The target is a sporulation and cell division repeat protein from Leptospira interrogans, or possibly one domain of it. The binding site spans strands, neighbouring loops and a helical surface, mixing hydrophobic side chains with positively charged ones.

Target sequence: MNSKESISGVNGDSKILYPPQAGETNYLVVVGTSDSLQAVGLGKRILMARNEFKGRIFRSSKGELYLGYFYSEEEAKEALEKIQPLNDPLFHSAKVRALKL

Starting design, a 79-residue minibinder: GNEDEDIILIPLDLEESVLEKVKEVYKKTGSREEAIKVLRKLVDEAAKEKGYSEKKATRFKKLMFGDVKKQFLAWIKSQ

Folding the sequences together gives this model.
Amino acid sequence: MNSKESISGVNGDSKILYPPQAGETNYLVVVGTSDSLQAVGLGKRILMARNEFKGRIFRSSKGELYLGYFYSEEEAKEALEKIQPLNDPLFHSAKVRALKL
Amino acid sequence: GNEDEDIILIPLDLEESVLEKVKEVYKKTGSREEAIKVLRKLVDEAAKEKGYSEKKATRFKKLMFGDVKKQFLAWIKSQ
Repeated sequence: MNSKESISGVNGDSKILYPPQAGETNYLVVVGTSDSLQAVGLGKRILMARNEFKGRIFRSSKGELYLGYFYSEEEAKEALEKIQPLNDPLFHSAKVRALKL
Repeated sequence: GNEDEDIILIPLDLEESVLEKVKEVYKKTGSREEAIKVLRKLVDEAAKEKGYSEKKATRFKKLMFGDVKKQFLAWIKSQ
């Protein structure tokens, strides 16, 4: 069926279901948390409200919460629209960030 | 560009998996120090599986260790 089993970064060593596309622009939703505990807390709230984001929740080196990786700006904007109404000002002010790898 | 290459994103699923094992060690030993030794080992193992360069692996380990340790200590306080 799908013979792209050679994607080593996905296969068992990191369990990233939606890995970044090397050499392409990737898109993420960024929630501007100020520390890692806040990022973890809000990440769990996303999963409780929207289970479809399982495997898409990351924290950054600066303590921000990221939702991704998305492979088009439109896909990331759709995800943003789903989390913005959640009851926290940081979700309301979330934004799409483009990352070039 | 090095800013884009220096961003490190750590999956919450991975951190939660490691945190649960660290909590288990603490529950069985009663020792924060033993739990933290296991945390270091698990973070080192996670970094090896990433296949990162030496510089990126060092930064990943520092960030993940600090992040999970902070969560573990918060959990102890909440007990």

Every structure and binding change here comes from a computational model, and none has been observed in an experiment.

At the start, binder residues I8 to L12 run along the target strand around F58 and R59, with I8, I10 and L12 making backbone hydrogen bonds. The binder's third helix meets target S36, L37, V40 and R59. Each trial makes one mutation in the working design, the best so far, and is compared with it.

## Trial 1: D6L

What does replacing an acidic loop residue with leucine do?

Prediction: D6L ranks worse. Binder D6 has no lasting target contact, and leucine only grazes target S61. The swap probably leaves a hydrophobic side chain exposed with little gained in return.

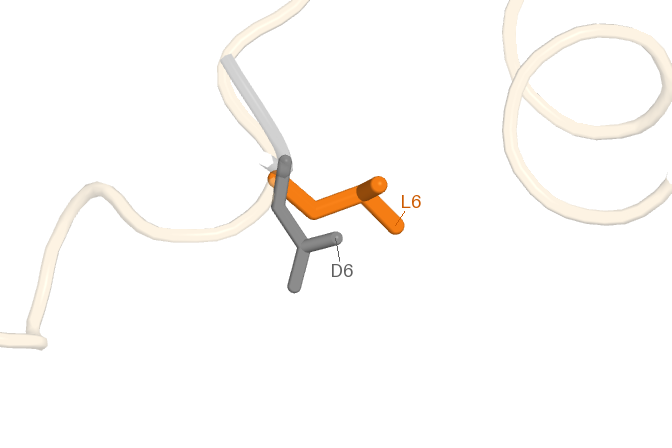
D6L, with the old side chain gray and the new one orange; target residues, blue in these close-ups, are too distant to appear here. Here and below, any dashes link polar atoms that lie close in one sampled model; a bond that most other predictions lack is treated as absent in the text.

## Trial 2: P11V

How does valine compare with this loop proline?

Prediction: P11V is expected to impair binding. Binder P11 rests against target F58. Valine keeps that contact and adds target I16, while binder I8 gains a hydrogen bond to target S61. These gains do not explain the result, but proline's ring may help hold the loop in shape.

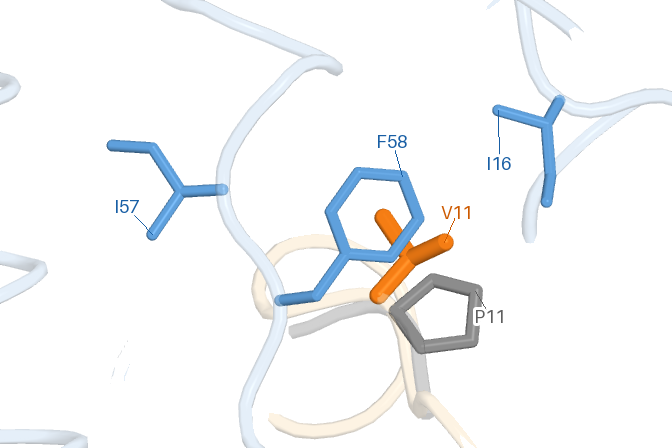
P11V beside target I16, I57 and F58.

## Trial 3: P11F

And an aromatic ring at the same position?

Prediction: P11F ranks far worse. Phenylalanine lies against target G55 and F58, and other contacts appear, including binder L12 with target R59. Both replacements keep the F58 contact yet fall behind, suggesting that proline's compact, constrained shape matters.

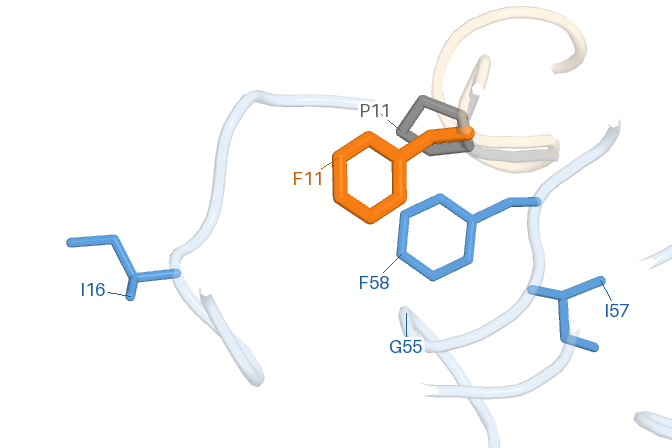
P11F with target I16, G55, I57 and F58.

## Trial 4: I7P

What happens with a proline earlier in the loop?

Prediction: I7P ranks better and becomes the working design. Binder I7 only brushes target Y66, R97 and L99, whereas proline settles against L99. The pose shifts, bringing binder L9 onto target L28 and costing binder I8 its backbone hydrogen bond with target S61. Proline may steady the loop in a shape that suits this hydrophobic patch.

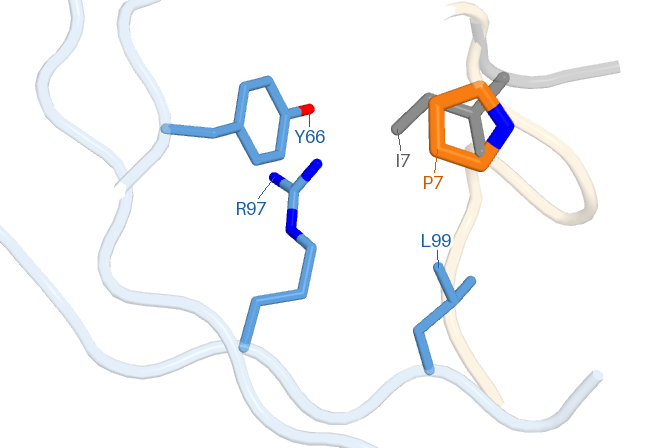
I7P near target Y66, R97 and L99.

## Trial 5: E49R

What does a charge reversal in the second helix do?

Prediction: E49R is computed to impair binding. Binder E49 has no stable target contact, and arginine hardly reaches target S14. Meanwhile, binder L9 loses target L28, so the cost may be indirect.

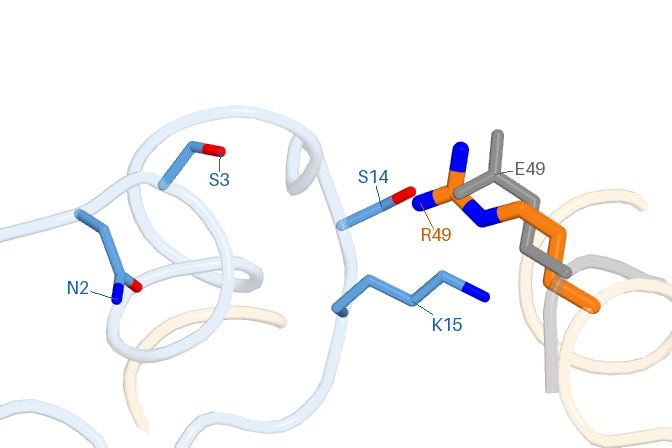
E49R with target N2, S3, S14 and K15.

## Trial 6: L14T

How does threonine fare in the first helix?

Prediction: L14T ranks far worse. Neither side chain holds a target contact, but the pose moves. Binder Q71 loses target V40, while binder E15 and E16 form salt bridges with target R59 and K44. Leucine favors helices more than threonine does, so it may support the binder's own structure.

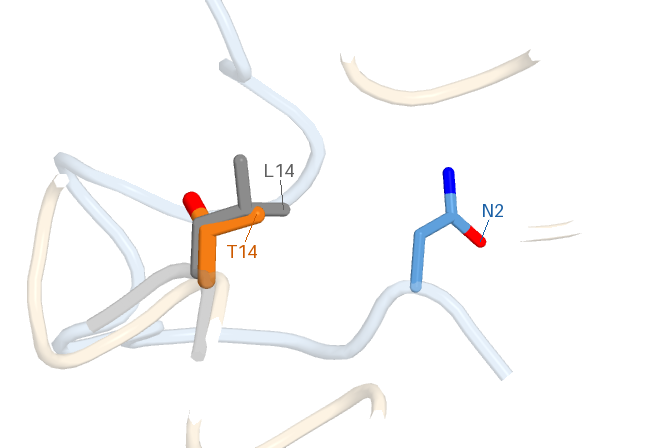
L14T and target N2.

## Trial 7: I8V

What if this loop isoleucine is one carbon smaller?

Prediction: The design ranks worse with I8V. Both residues make only glancing contact with target R59 and S60, so the contacts leave the difference unexplained.

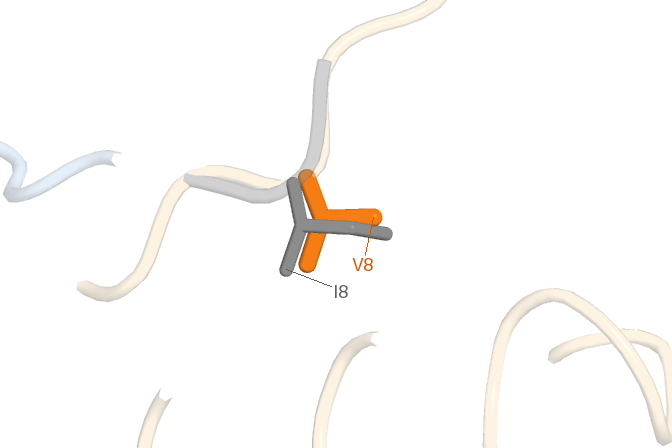
I8V, with no target residue near enough to be drawn.

## Trial 8: P7K

How does lysine compare with the new proline?

Prediction: P7K is predicted to impair binding severely. Proline's packing on target L99 gives way to a positive charge near target R97, which is also positive. The pose shifts, and binder L9 loses target L28, although binder A74 gains target L37. Repulsion and a looser loop could both contribute.

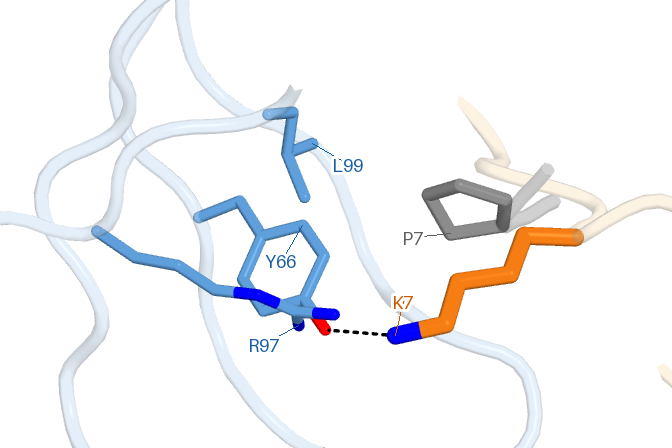
P7K next to target Y66, R97 and L99.

## Trial 9: L9Y

What does tyrosine do among the target's aromatic residues?

Prediction: L9Y ranks far worse. Binder L9 nestles against target L28, F58, Y66 and Y69. Tyrosine keeps these partners and adds target S60, but the pose changes. Its larger, rigid ring and polar hydroxyl may fit this hydrophobic cluster less comfortably than leucine does.

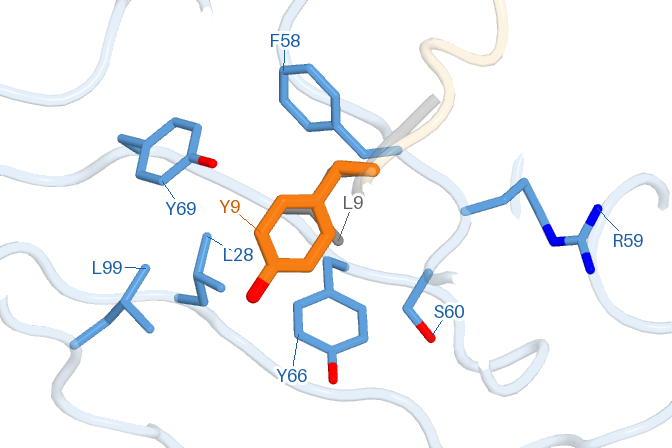
L9Y among target L28, F58, S60, Y66 and Y69.

## Trial 10: Q71L

What about a more hydrophobic residue in the third helix?

Prediction: Q71L ranks worse. Binder Q71 lies against target L37 and V40, and leucine retains both while adding target S36 in a shifted pose. Leucine looks like a natural match for these partners, and the contacts give no clear reason for the drop.

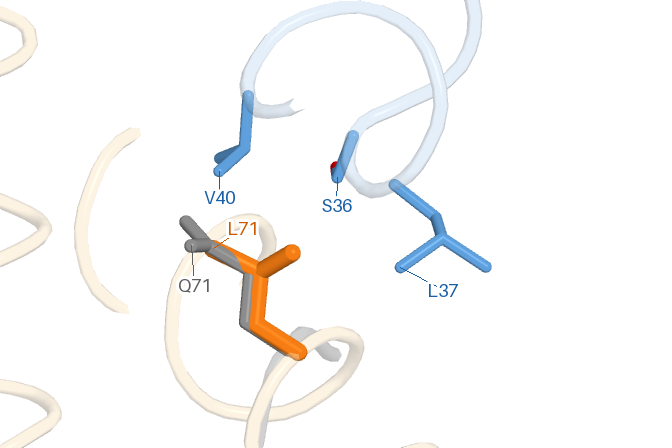
Q71L facing target S36, L37 and V40.

## Trial 11: D4Y

How does tyrosine fare near the binder's N-terminus?

Prediction: Modelled binding is greatly impaired by D4Y. Binder D4 forms a salt bridge with target K62, while tyrosine merely skims target L99. Binder I8 regains its backbone hydrogen bond with target S61, but that apparently cannot offset the lost charge pair.

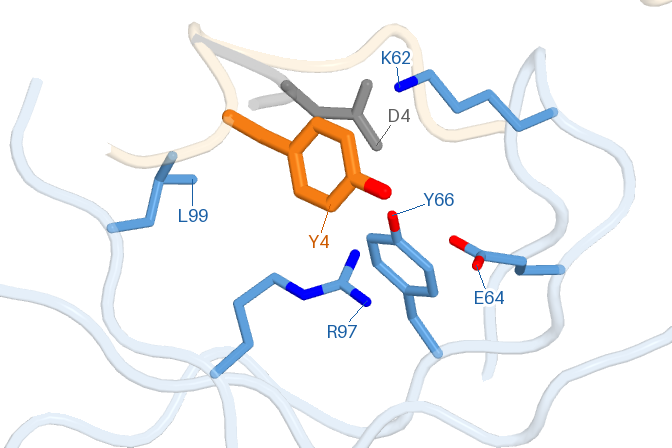
D4Y with target K62, E64, Y66, R97 and L99.

## Trial 12: D4F

And the same ring without its hydroxyl?

Prediction: D4F also ranks far worse. In a shifted pose, phenylalanine packs against target Y66, R97 and L99, and binder E15 gains a salt bridge with target R59. Both aromatic substitutions give up the pairing with target K62, suggesting that aspartate's charge is worth more here than added hydrophobic surface.

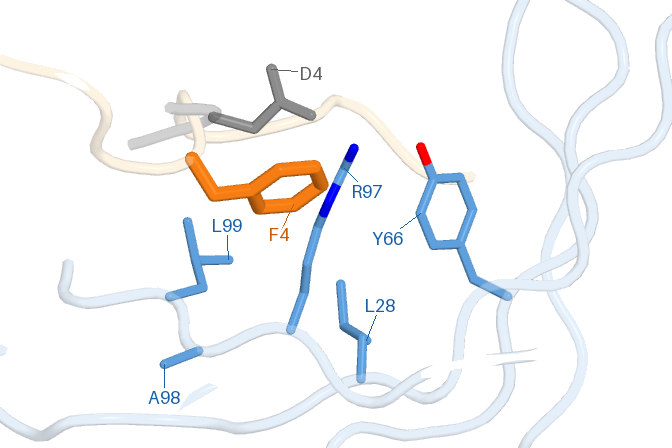
D4F near target Y66, R97 and L99, with the old binder laid onto the new pose.

## Trial 13: I10V

What does shortening a residue that pairs with the target strand do?

Prediction: I10V is predicted to improve binding and joins I7P in the working design. Both residues make a backbone hydrogen bond with target R59. Binder I8 gains a hydrogen bond to target S60, and binder D67 packs against R59. Binder L9, L63 and D67 lose contacts with target L28, S61 and S36, respectively. Valine suits an extended backbone, and its smaller size may let the neighbours settle more favorably.

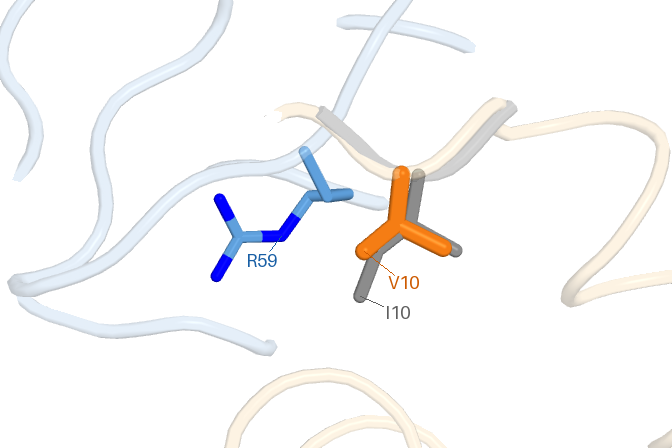
I10V alongside target R59.

## Trial 14: P7F

How does an aromatic ring do at position 7?

Prediction: P7F ranks worse. In the current working design, binder P7 contacts target Y66, R97 and L99, and phenylalanine keeps only Y66 and L99. Binder I8 loses its hydrogen bond to target S60, though binder L9, L63 and D67 gain contacts. With isoleucine, lysine and phenylalanine all trailing proline, hydrophobicity alone seems insufficient here.

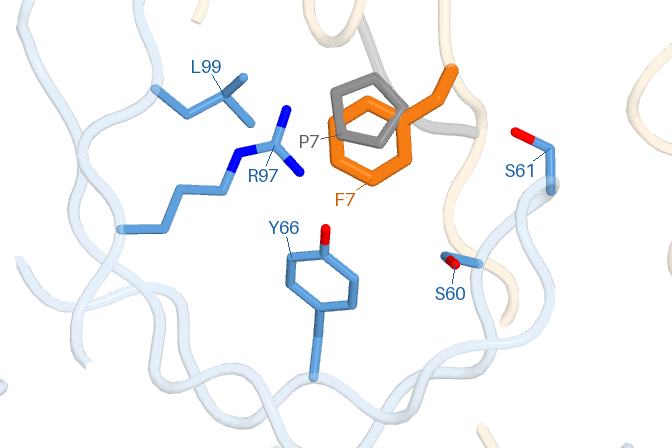
P7F with target S60, S61, Y66, R97 and L99.

## Trial 15: V10R

What happens with a long, charged side chain at position 10?

Prediction: V10R ranks far worse. Arginine keeps the backbone bond to target R59, packs against that residue and hydrogen-bonds to the backbone of target S60. It also puts two positive charges close together. The pose shifts, separating binder P7 from target Y66 and breaking binder I8's bond to S60. Charge and bulk are both plausible causes.

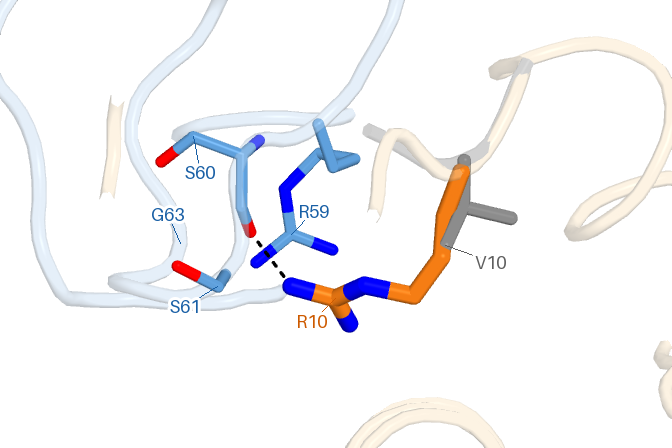
V10R beside target R59, S60, S61 and G63.

## Trial 16: D13E

What does lengthening an acidic side chain in the first helix do?

Prediction: D13E is expected to impair binding. Binder D13 lightly touches target L47, K54 and G55. Glutamate packs against L47 and K54 and hydrogen-bonds to the G55 backbone. These closer contacts do not account for the outcome.

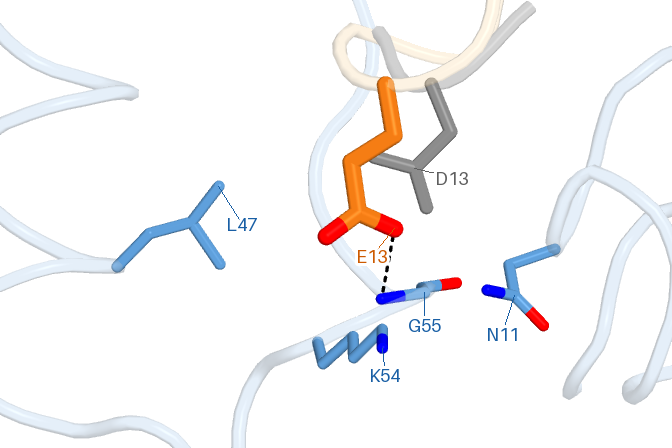
D13E with target N11, L47, K54 and G55.

## Trial 17: E16D

And shortening a nearby acidic side chain?

Prediction: E16D ranks about the same, so the working design keeps glutamate. Binder E16 scarcely meets target K44, while aspartate forms a salt bridge with it. The attraction may be offset by the cost of shedding water, or by aspartate's weaker preference for helices.

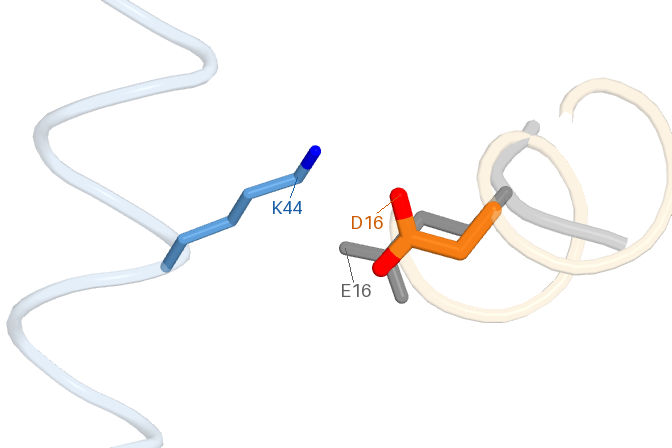
E16D opposite target K44.

## Trial 18: K50A

How does alanine compare with this lysine in the second helix?

Prediction: K50A ranks far worse. Binder K50 only grazes target I16, whereas alanine sits against target Y18 in an altered pose. Binder P11, D13 and L63 gain contacts, but binder I8 loses its hydrogen bond to target S60. The rearrangement may matter more than the local contact.

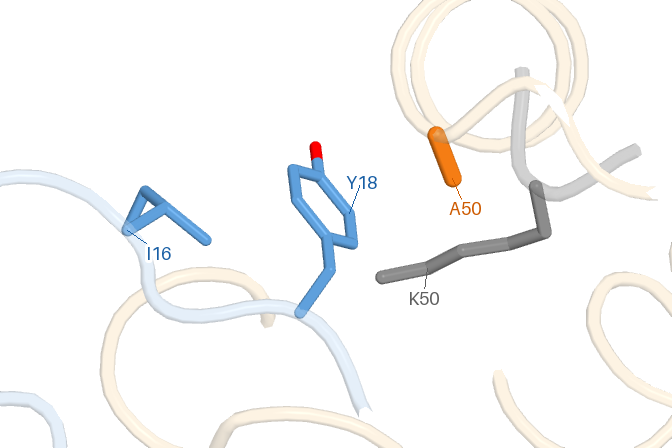
K50A near target I16 and Y18.

## The resulting design

The best design carries I7P and I10V. It ranks far better than the start, and its interface is predicted with confidence.

Final sequence: GNEDEDPILVPLDLEESVLEKVKEVYKKTGSREEAIKVLRKLVDEAAKEKGYSEKKATRFKKLMFGDVKKQFLAWIKSQ

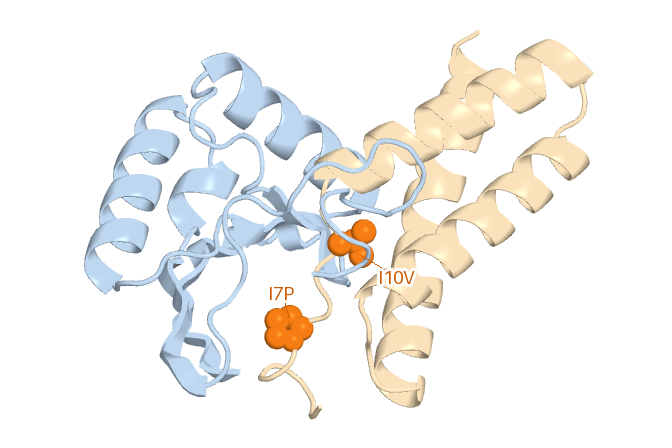
The final complex, with the target pale blue, the binder pale orange and the side chains that differ from the start as orange spheres.

## What this target wants from a binder

The predictions favor an extended binder segment, positions 7 to 12, fitted along the target's strands. Proline is preferred at 7, against target Y66, R97 and L99. Isoleucine does better than valine at 8, which hydrogen-bonds to target S60. Leucine does better than tyrosine at 9, among target F58, Y66 and Y69. Position 10 favors a small, branched valine, with its backbone bonded to target R59, and position 11 favors proline against target F58. Binder L12 adds a backbone bond to target I57 and packs against target V40, G43 and I57, though no alternative is tested there.

The helices complete the modelled interface. Binder E15 and D67 meet target R59, with D67 forming a salt bridge, and binder L63 rests on target S60. Binder K70, Q71 and A74 cover target L37, with Q71 also reaching target V40. Of these, only Q71 is varied, and glutamine ranks above leucine.

The predictions also favor keeping binder D4, which can pair with target K62, along with D6, D13, L14, E49 and K50, despite their limited direct contact. They argue against positive charges beside target R59 or R97, and against aromatic side chains at binder positions 4, 7, 9 and 11. Here, a well-fitted loop appears to count for more than extra contacts.